# A Minibinder on the Strands of Curlin

The binder covers two adjoining surfaces of curlin from Pseudomonadaceae. Its helix lies across a sheet face of leucines and a tryptophan bordered by arginines, while two of its strands pair with curlin's C-terminal strands.

Target sequence: MNSLIRRVLPPPMLLLLGLNLAQQPAAAADLMNNFDLLQGADLVEAQVGPGSLAWVEQHGDQHQAQINQQGEALRALIVQRDAGNQALINQQGVDLLASIVQQGYGNQASIDQLGAHNRAHIEQHGAINNARIEQSGQGLNSSITQHTTGQNVLVRQYQ

Starting binder: SADLSGLSPKELKEYKELMKEVEDYRKEMKEEAKKGDNPNHISIEPYGPGFVAITPEQAKGKKKVRVEILPPGQEED

This is the structural model for those sequences.
Amino acid sequence: MNSLIRRVLPPPMLLLLGLNLAQQPAAAADLMNNFDLLQGADLVEAQVGPGSLAWVEQHGDQHQAQINQQGEALRALIVQRDAGNQALINQQGVDLLASIVQQGYGNQASIDQLGAHNRAHIEQHGAINNARIEQSGQGLNSSITQHTTGQNVLVRQYQ
Amino acid sequence: SADLSGLSPKELKEYKELMKEVEDYRKEMKEEAKKGDNPNHISIEPYGPGFVAITPEQAKGKKKVRVEILPPGQEED
Repeated sequence: MNSLIRRVLPPPMLLLLGLNLAQQPAAAADLMNNFDLLQGADLVEAQVGPGSLAWVEQHGDQHQAQINQQGEALRALIVQRDAGNQALINQQGVDLLASIVQQGYGNQASIDQLGAHNRAHIEQHGAINNARIEQSGQGLNSSITQHTTGQNVLVRQYQ
Repeated sequence: SADLSGLSPKELKEYKELMKEVEDYRKEMKEEAKKGDNPNHISIEPYGPGFVAITPEQAKGKKKVRVEILPPGQEED
């Protein structure tokens, strides 16, 4: 049986997302603990086949990152700097690339990919920006780059 | 500067390949914006802070979409 291989390697600081209920999903406790470097990788449901990889790298405080992958050859990268940034990547399909790079304060980004051979990149430099890419189809490419404060951008691609 | 200590040789190779793939894609999208002759490029002129949306109709059939929002300028009164 083949194992699904996920490499959500811990950067110097890791955060679990969001709602925390019990000890096992201790994400709220991690947030209250000022993000100790030893807090575990963001736990992500994943049933992935060969060629898939997820990498989360966080520098600074109070970041949140989550990667969900279902399929094969799914590649995801989240890099967050400064403070309070939130990132979410959802990938379902084959041969999908998603990356989120956030620098600044309180930015939010999400990428949702369904299909095959899709590429998406979100890059945010500023504060309180919100960016979302939704792709459903094949061979779709999009990117969002923000150098703003308080801007919301949504890109939806269908084929 | 990521801390790569502790990665196995296989993990380090996979990390380097991921970073290269992301950087190559980022450069590709940046170069597409410079050409100005890409028929799949959507041009958006946002006015000030707020919401910018590309509807499904605007993106339908387009293979490449790049959106870049300029820093807030002097648009405020």

All structures and binding effects here are model predictions, and experiments might disagree. Each trial modifies the template, the best design so far. Edited residues belong to the binder, and the partners they touch belong to the target.

## The helix and the paired strands

Trial 1 combines Tyr25Lys, Pro49Asp and Phe51Ile. Helical Tyr25 packs against target His121 and hydrogen-bonds to the Arg119 and Ser142 backbones, loop residue Pro49 grazes Gln151, and strand residue Phe51 rests on Asn152. Predicted target engagement is reduced relative to the template. No reliable pose emerges, though losing the tyrosine's contacts is a plausible cause.

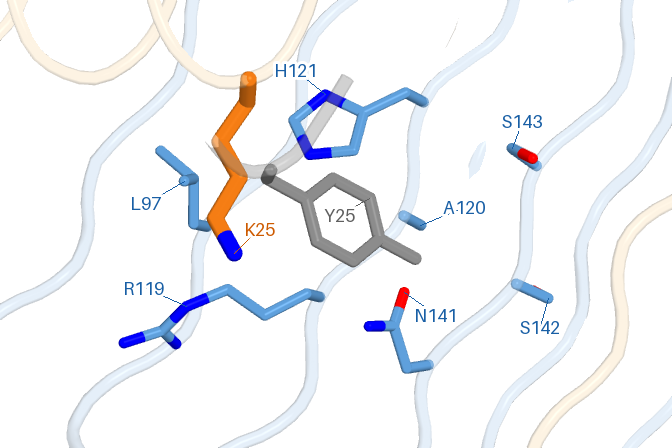
Tyr25Lys near target Arg119, His121 and Ser142, with the old side chain gray, the new orange and target residues blue. Throughout, dashed lines are the polar contacts of just the one model drawn; the text follows the consensus of the predictions, so the two can differ.

Trial 2 makes Ala2Ser, Phe51Leu and Lys64Leu, at residues touching Glu57, Asn152 and Asn141, respectively. Against the template, the variant is predicted to lose on binding. Its placement is uncertain, leaving the loss unexplained.

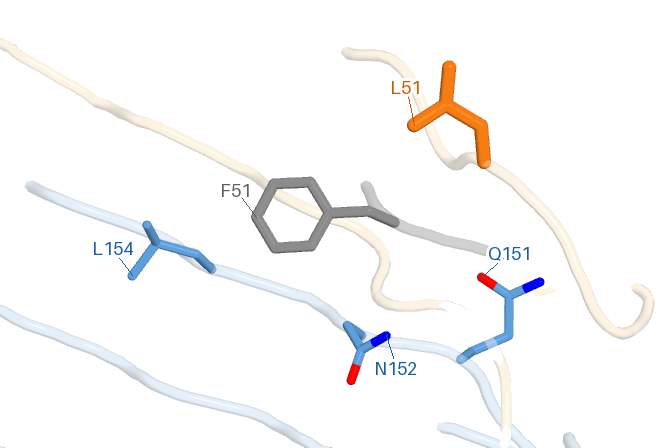
Phe51Leu, overlaid on the template's pose, beside target Gln151, Asn152 and Leu154.

Trial 3 introduces Ser1Glu, Lys64Tyr and Pro72Ile. Terminal Ser1 brushes Arg81, strand residue Lys64 meets Asn141, and loop residue Pro72 has no steady partner. Together the edits are a predicted improvement for binding, and are kept. Glu1 forms a salt bridge with Arg81, Tyr64 stays against Asn141, and binder Glu28 gains a bridge to Arg119. Better charge pairing may contribute.

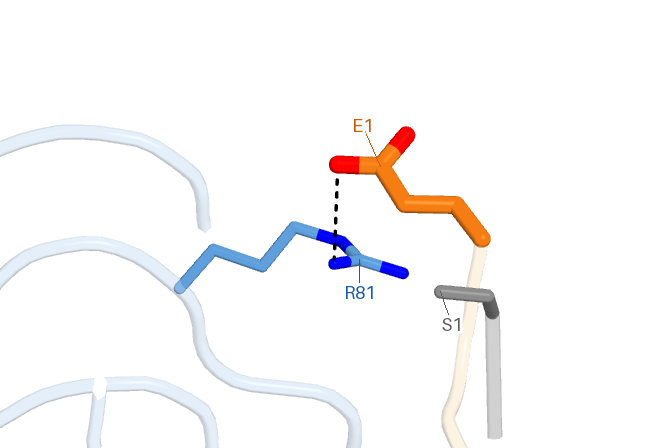
Ser1Glu beside target Arg81.

Trial 4 tests Glu28Ile, Phe51Leu and Ile54Glu. Glu28 pairs with Arg119, Phe51 touches Asn152, and strand residue Ile54 packs against Val155. The variant's predicted affinity is lower than the template's. It has no dependable pose, but removing a salt bridge and placing charge beside a valine could both be costly.

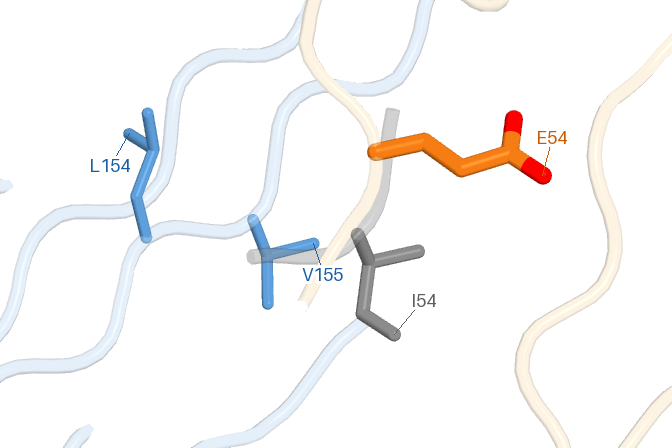
Ile54Glu, overlaid on the template's pose, beside target Leu154 and Val155.

## The third strand and neighbouring contacts

Trial 5 pairs Glu68Ile, in the third strand against Thr145, with Pro71Asp, in the following loop against His147. Modelled engagement improves, and both edits join the template. Ile68 still contacts Thr145, while Asp71 gains a backbone hydrogen bond with His147. Replacing proline, which lacks an amide hydrogen, may extend the strand pairing, although neither edit is tested alone.

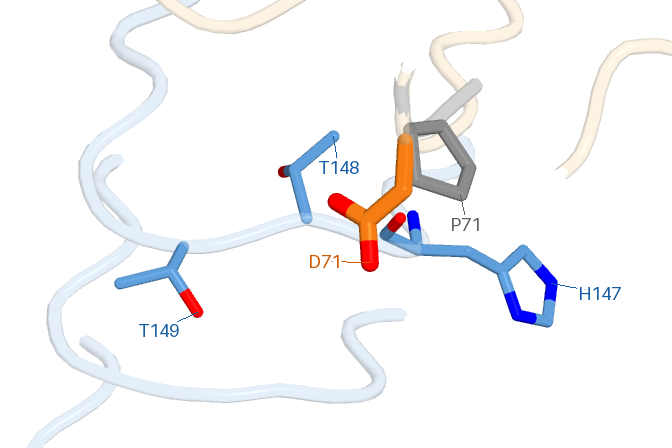
Pro71Asp beside target His147, Thr148 and Thr149.

Trial 6 applies Glu14Gln, Glu21Lys and Ile69Tyr. The helical glutamates bridge to Arg7 and Arg75, respectively, and Ile69 nestles among Thr148, Gln151 and Val153. The variant is predicted to lose heavily to the template. No clear pose results; charge repulsion at Arg75 and crowding by tyrosine are possible reasons.

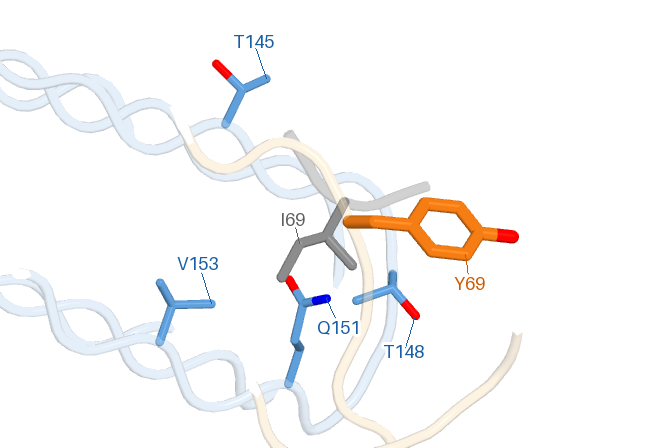
Ile69Tyr among target Thr145, Thr148, Gln151 and Val153.

Trial 7 combines Glu21Tyr, Val67Ser and Leu70Trp. Glu21 pairs with Arg75, while strand residues Val67 and Leu70 touch Val153 and His147. The edits are a large predicted setback for binding. The complex cannot be placed reliably, but serine probably supports a strand and a nonpolar contact less well than valine, and tyrosine cannot replace a salt bridge.

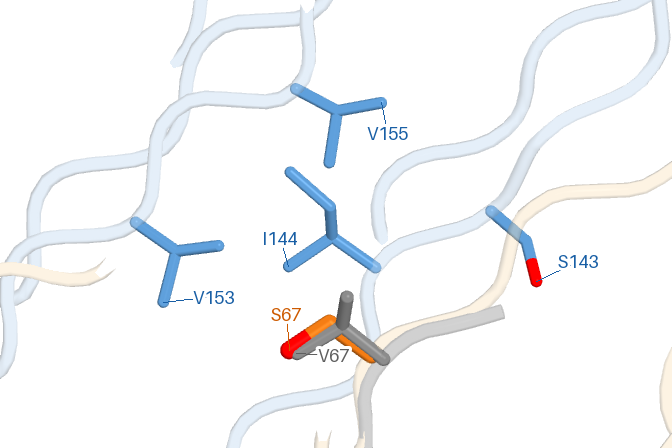
Val67Ser near target Ser143, Ile144, Val153 and Val155.

## The second strand and the sheet face

Trial 8 makes Glu14Gln, Val52Leu and Tyr64Leu. Glu14 bridges to Arg7, Val52 pairs through its backbone with Asn152 and Leu154, and Tyr64 covers Asn141. Computed affinity is far lower than the template's. Without a trustworthy pose, the lost charge and leucine's weaker strand preference remain only candidate causes.

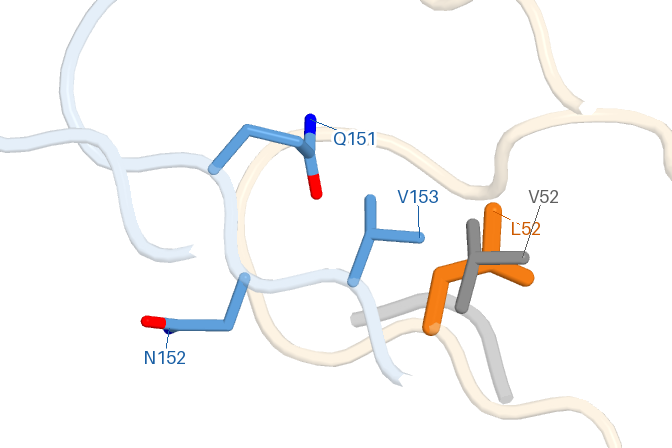
Val52Leu beside target Gln151, Asn152 and Val153.

Trial 9 introduces Gly36Glu, Ala53Glu and the reversion Ile72Pro. Strand residue Ala53 skims Leu154, and the two loop positions have no lasting contacts. Predicted engagement improves, making this the template. Glu53 lies against Leu154 and forms a salt bridge with Arg156, plausibly outweighing a new approach of binder Asp77 to the like-charged target Glu123.

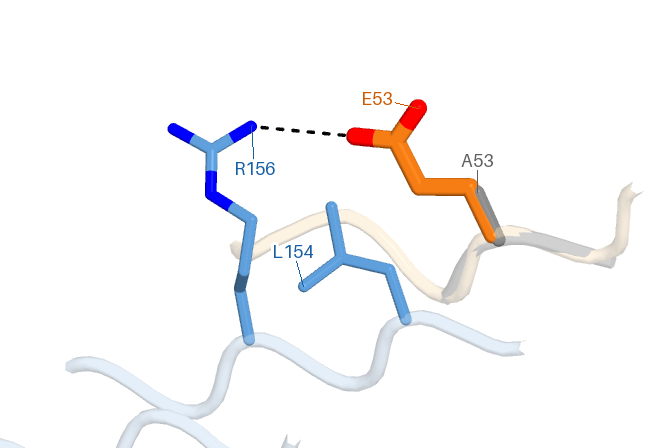
Ala53Glu beside target Leu154 and Arg156.

Trial 10 tests Glu14Leu, Leu18Ser and Ala59Glu. Glu14 pairs with Arg7, helical Leu18 sits among Leu53, Trp55, Arg75 and Leu77, and loop residue Ala59 touches Gln157. Against the template, the variant is expected to lose by a wide margin. Its pose is unresolved, but small, polar serine seems poorly suited to this hydrophobic patch.

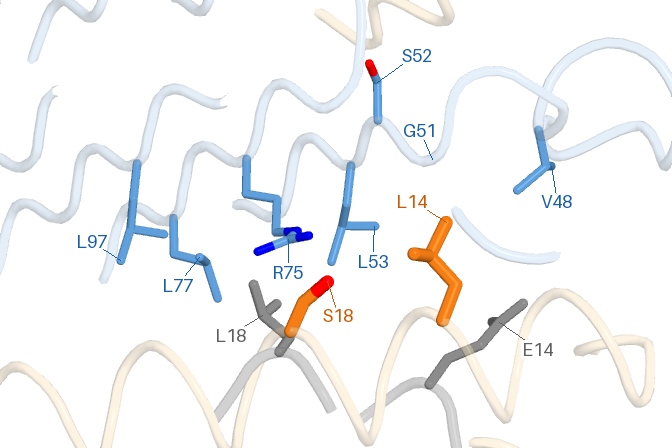
Leu18Ser and Glu14Leu near target Leu53, Arg75 and Leu77.

Trial 11 applies Asp3Met, Met29Tyr and Pro56Val. Asp3 grazes Ile5, helical Met29 lies along Asn141 to Ser143, and loop residue Pro56 meets Arg156 and Tyr158. In this binder, the edits are a major computed setback. No firm pose explains it, though a rigid ring may fit poorly where flexible methionine sits.

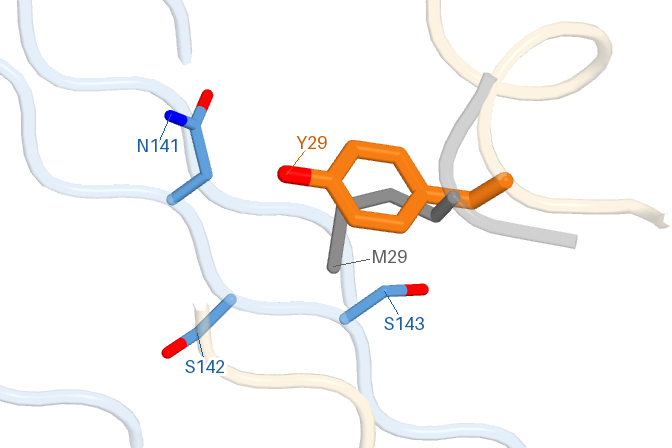
Met29Tyr beside target Asn141, Ser142 and Ser143.

## The loops and flanking contacts

Trial 12 combines Pro46Asp, Gly48Asn and Phe51Gln, around the loop entering the second strand. Pro46 has no steady partner, the Gly48 backbone hydrogen-bonds to Gln151, and Phe51 covers Asn152 and Leu154. Predicted affinity is far higher than the template's, and all three edits are kept. Asn48 and Gln51 touch curlin only lightly, but binder Gly50 shifts a hydrogen bond from Asn152 to Gln151, and binder Val52 now packs against Val153. The loop may settle more favorably, although these contacts hardly explain so large a gain.

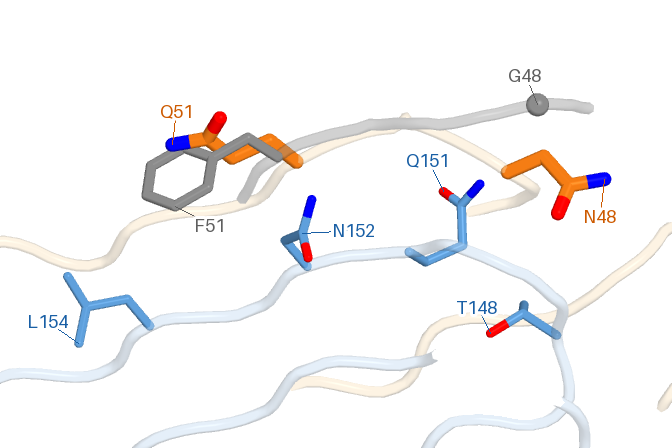
Phe51Gln and Gly48Asn near target Thr148, Gln151, Asn152 and Leu154.

Trial 13 pairs Glu14Phe with Tyr64His. Glu14 contacts Arg7 and Leu53, and Tyr64 rests on Asn141. Modelled engagement is greatly reduced relative to the template. Phe14 meets Leu4 and Leu53, and His64 retains Asn141, but the Arg7 salt bridge disappears, as does binder Glu28's bridge to Arg119. Nonpolar packing apparently fails to compensate.

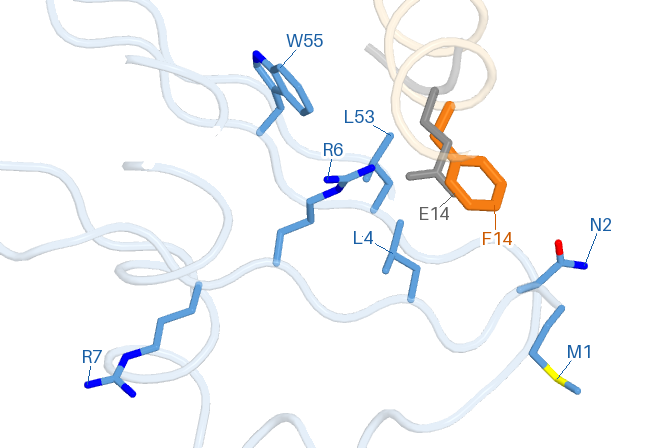
Glu14Phe among target Leu4, Arg7, Leu53 and Trp55.

Trial 14 makes Ile54Tyr, Pro56Glu and Tyr64Asn. Ile54 touches Val155, Pro56 meets Arg156 and Tyr158, and Tyr64 covers Asn141. The variant is predicted to lose heavily to the template. No convincing pose emerges; tyrosine may be too bulky beside Val155.

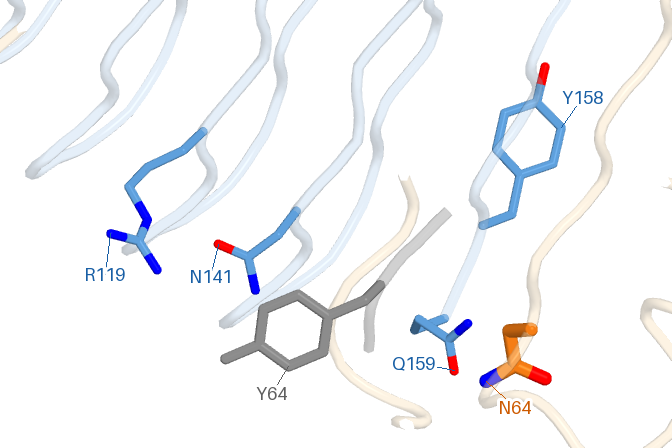
Tyr64Asn, overlaid on the template's pose, near target Arg119, Asn141 and Tyr158.

Trial 15 introduces Pro49Leu, Ile54Leu and Asp71Ser. Pro49 brushes Gln151, Ile54 packs against Val155, and Asp71 contacts His147 and Thr148. The edits are a large predicted setback for binding. Strand pairing persists, and Leu49 and Ser71 add hydrogen bonds to Gln151 and His147, but position 71 loses Thr148 and binder Ala59 leaves Gln157. These modest changes leave the size of the loss unexplained.

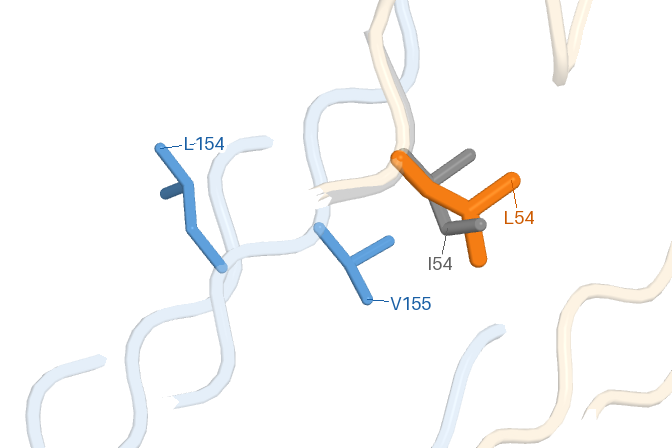
Ile54Leu beside target Leu154 and Val155.

Trial 16 tests Glu14Ala, Val52Ile and Pro56Glu. Glu14 bridges to Arg7, Val52 touches Val153, and Pro56 rests on Arg156 and Tyr158. Computed affinity is lower than the template's. Glu56 gains a salt bridge with Arg156, but Ala14 cannot pair with Arg7 and Ile52 loses the Val153 contact, which may together cost more.

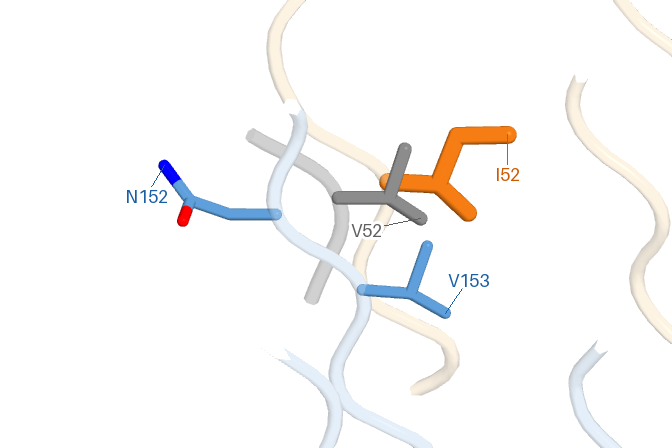
Val52Ile beside target Asn152 and Val153.

## The whole interface

The best design comes from trial 12 and is predicted to bind far better than the start. It carries Ser1Glu, Gly36Glu, Pro46Asp, Gly48Asn, Phe51Gln, Ala53Glu, Lys64Tyr, Glu68Ile and Pro71Asp.

Final binder: EADLSGLSPKELKEYKELMKEVEDYRKEMKEEAKKEDNPNHISIEDYNPGQVEITPEQAKGKKYVRVIILDPGQEED

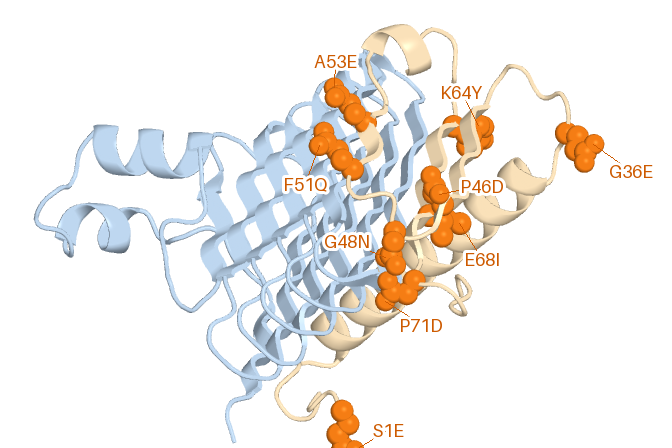
The final complex, with curlin pale blue, the binder pale orange and side chains that differ from the start as orange spheres.

Because edits come in groups, preferences at single positions are inferences. On the sheet face, the predictions favor a helix with hydrophobic Leu18 on curlin's leucine and tryptophan patch, aromatic Tyr25 against His121, and flexible Met29 beside Ser142. They also favor binder glutamates at 14, 21, 28 and 53, facing target Arg7, Arg75, Arg119 and Arg156.

Along curlin's C-terminal strands, the predictions favor backbone pairing through the binder's β-branched Val52, Ile54, Val65, Val67 and Ile69, extended by Asp71, with polar residues at 46, 48 and 51. They disfavor designs that remove the helix's salt bridges or put bulky, polar or even differently shaped aliphatic side chains at the strand positions facing target Val153 and Val155.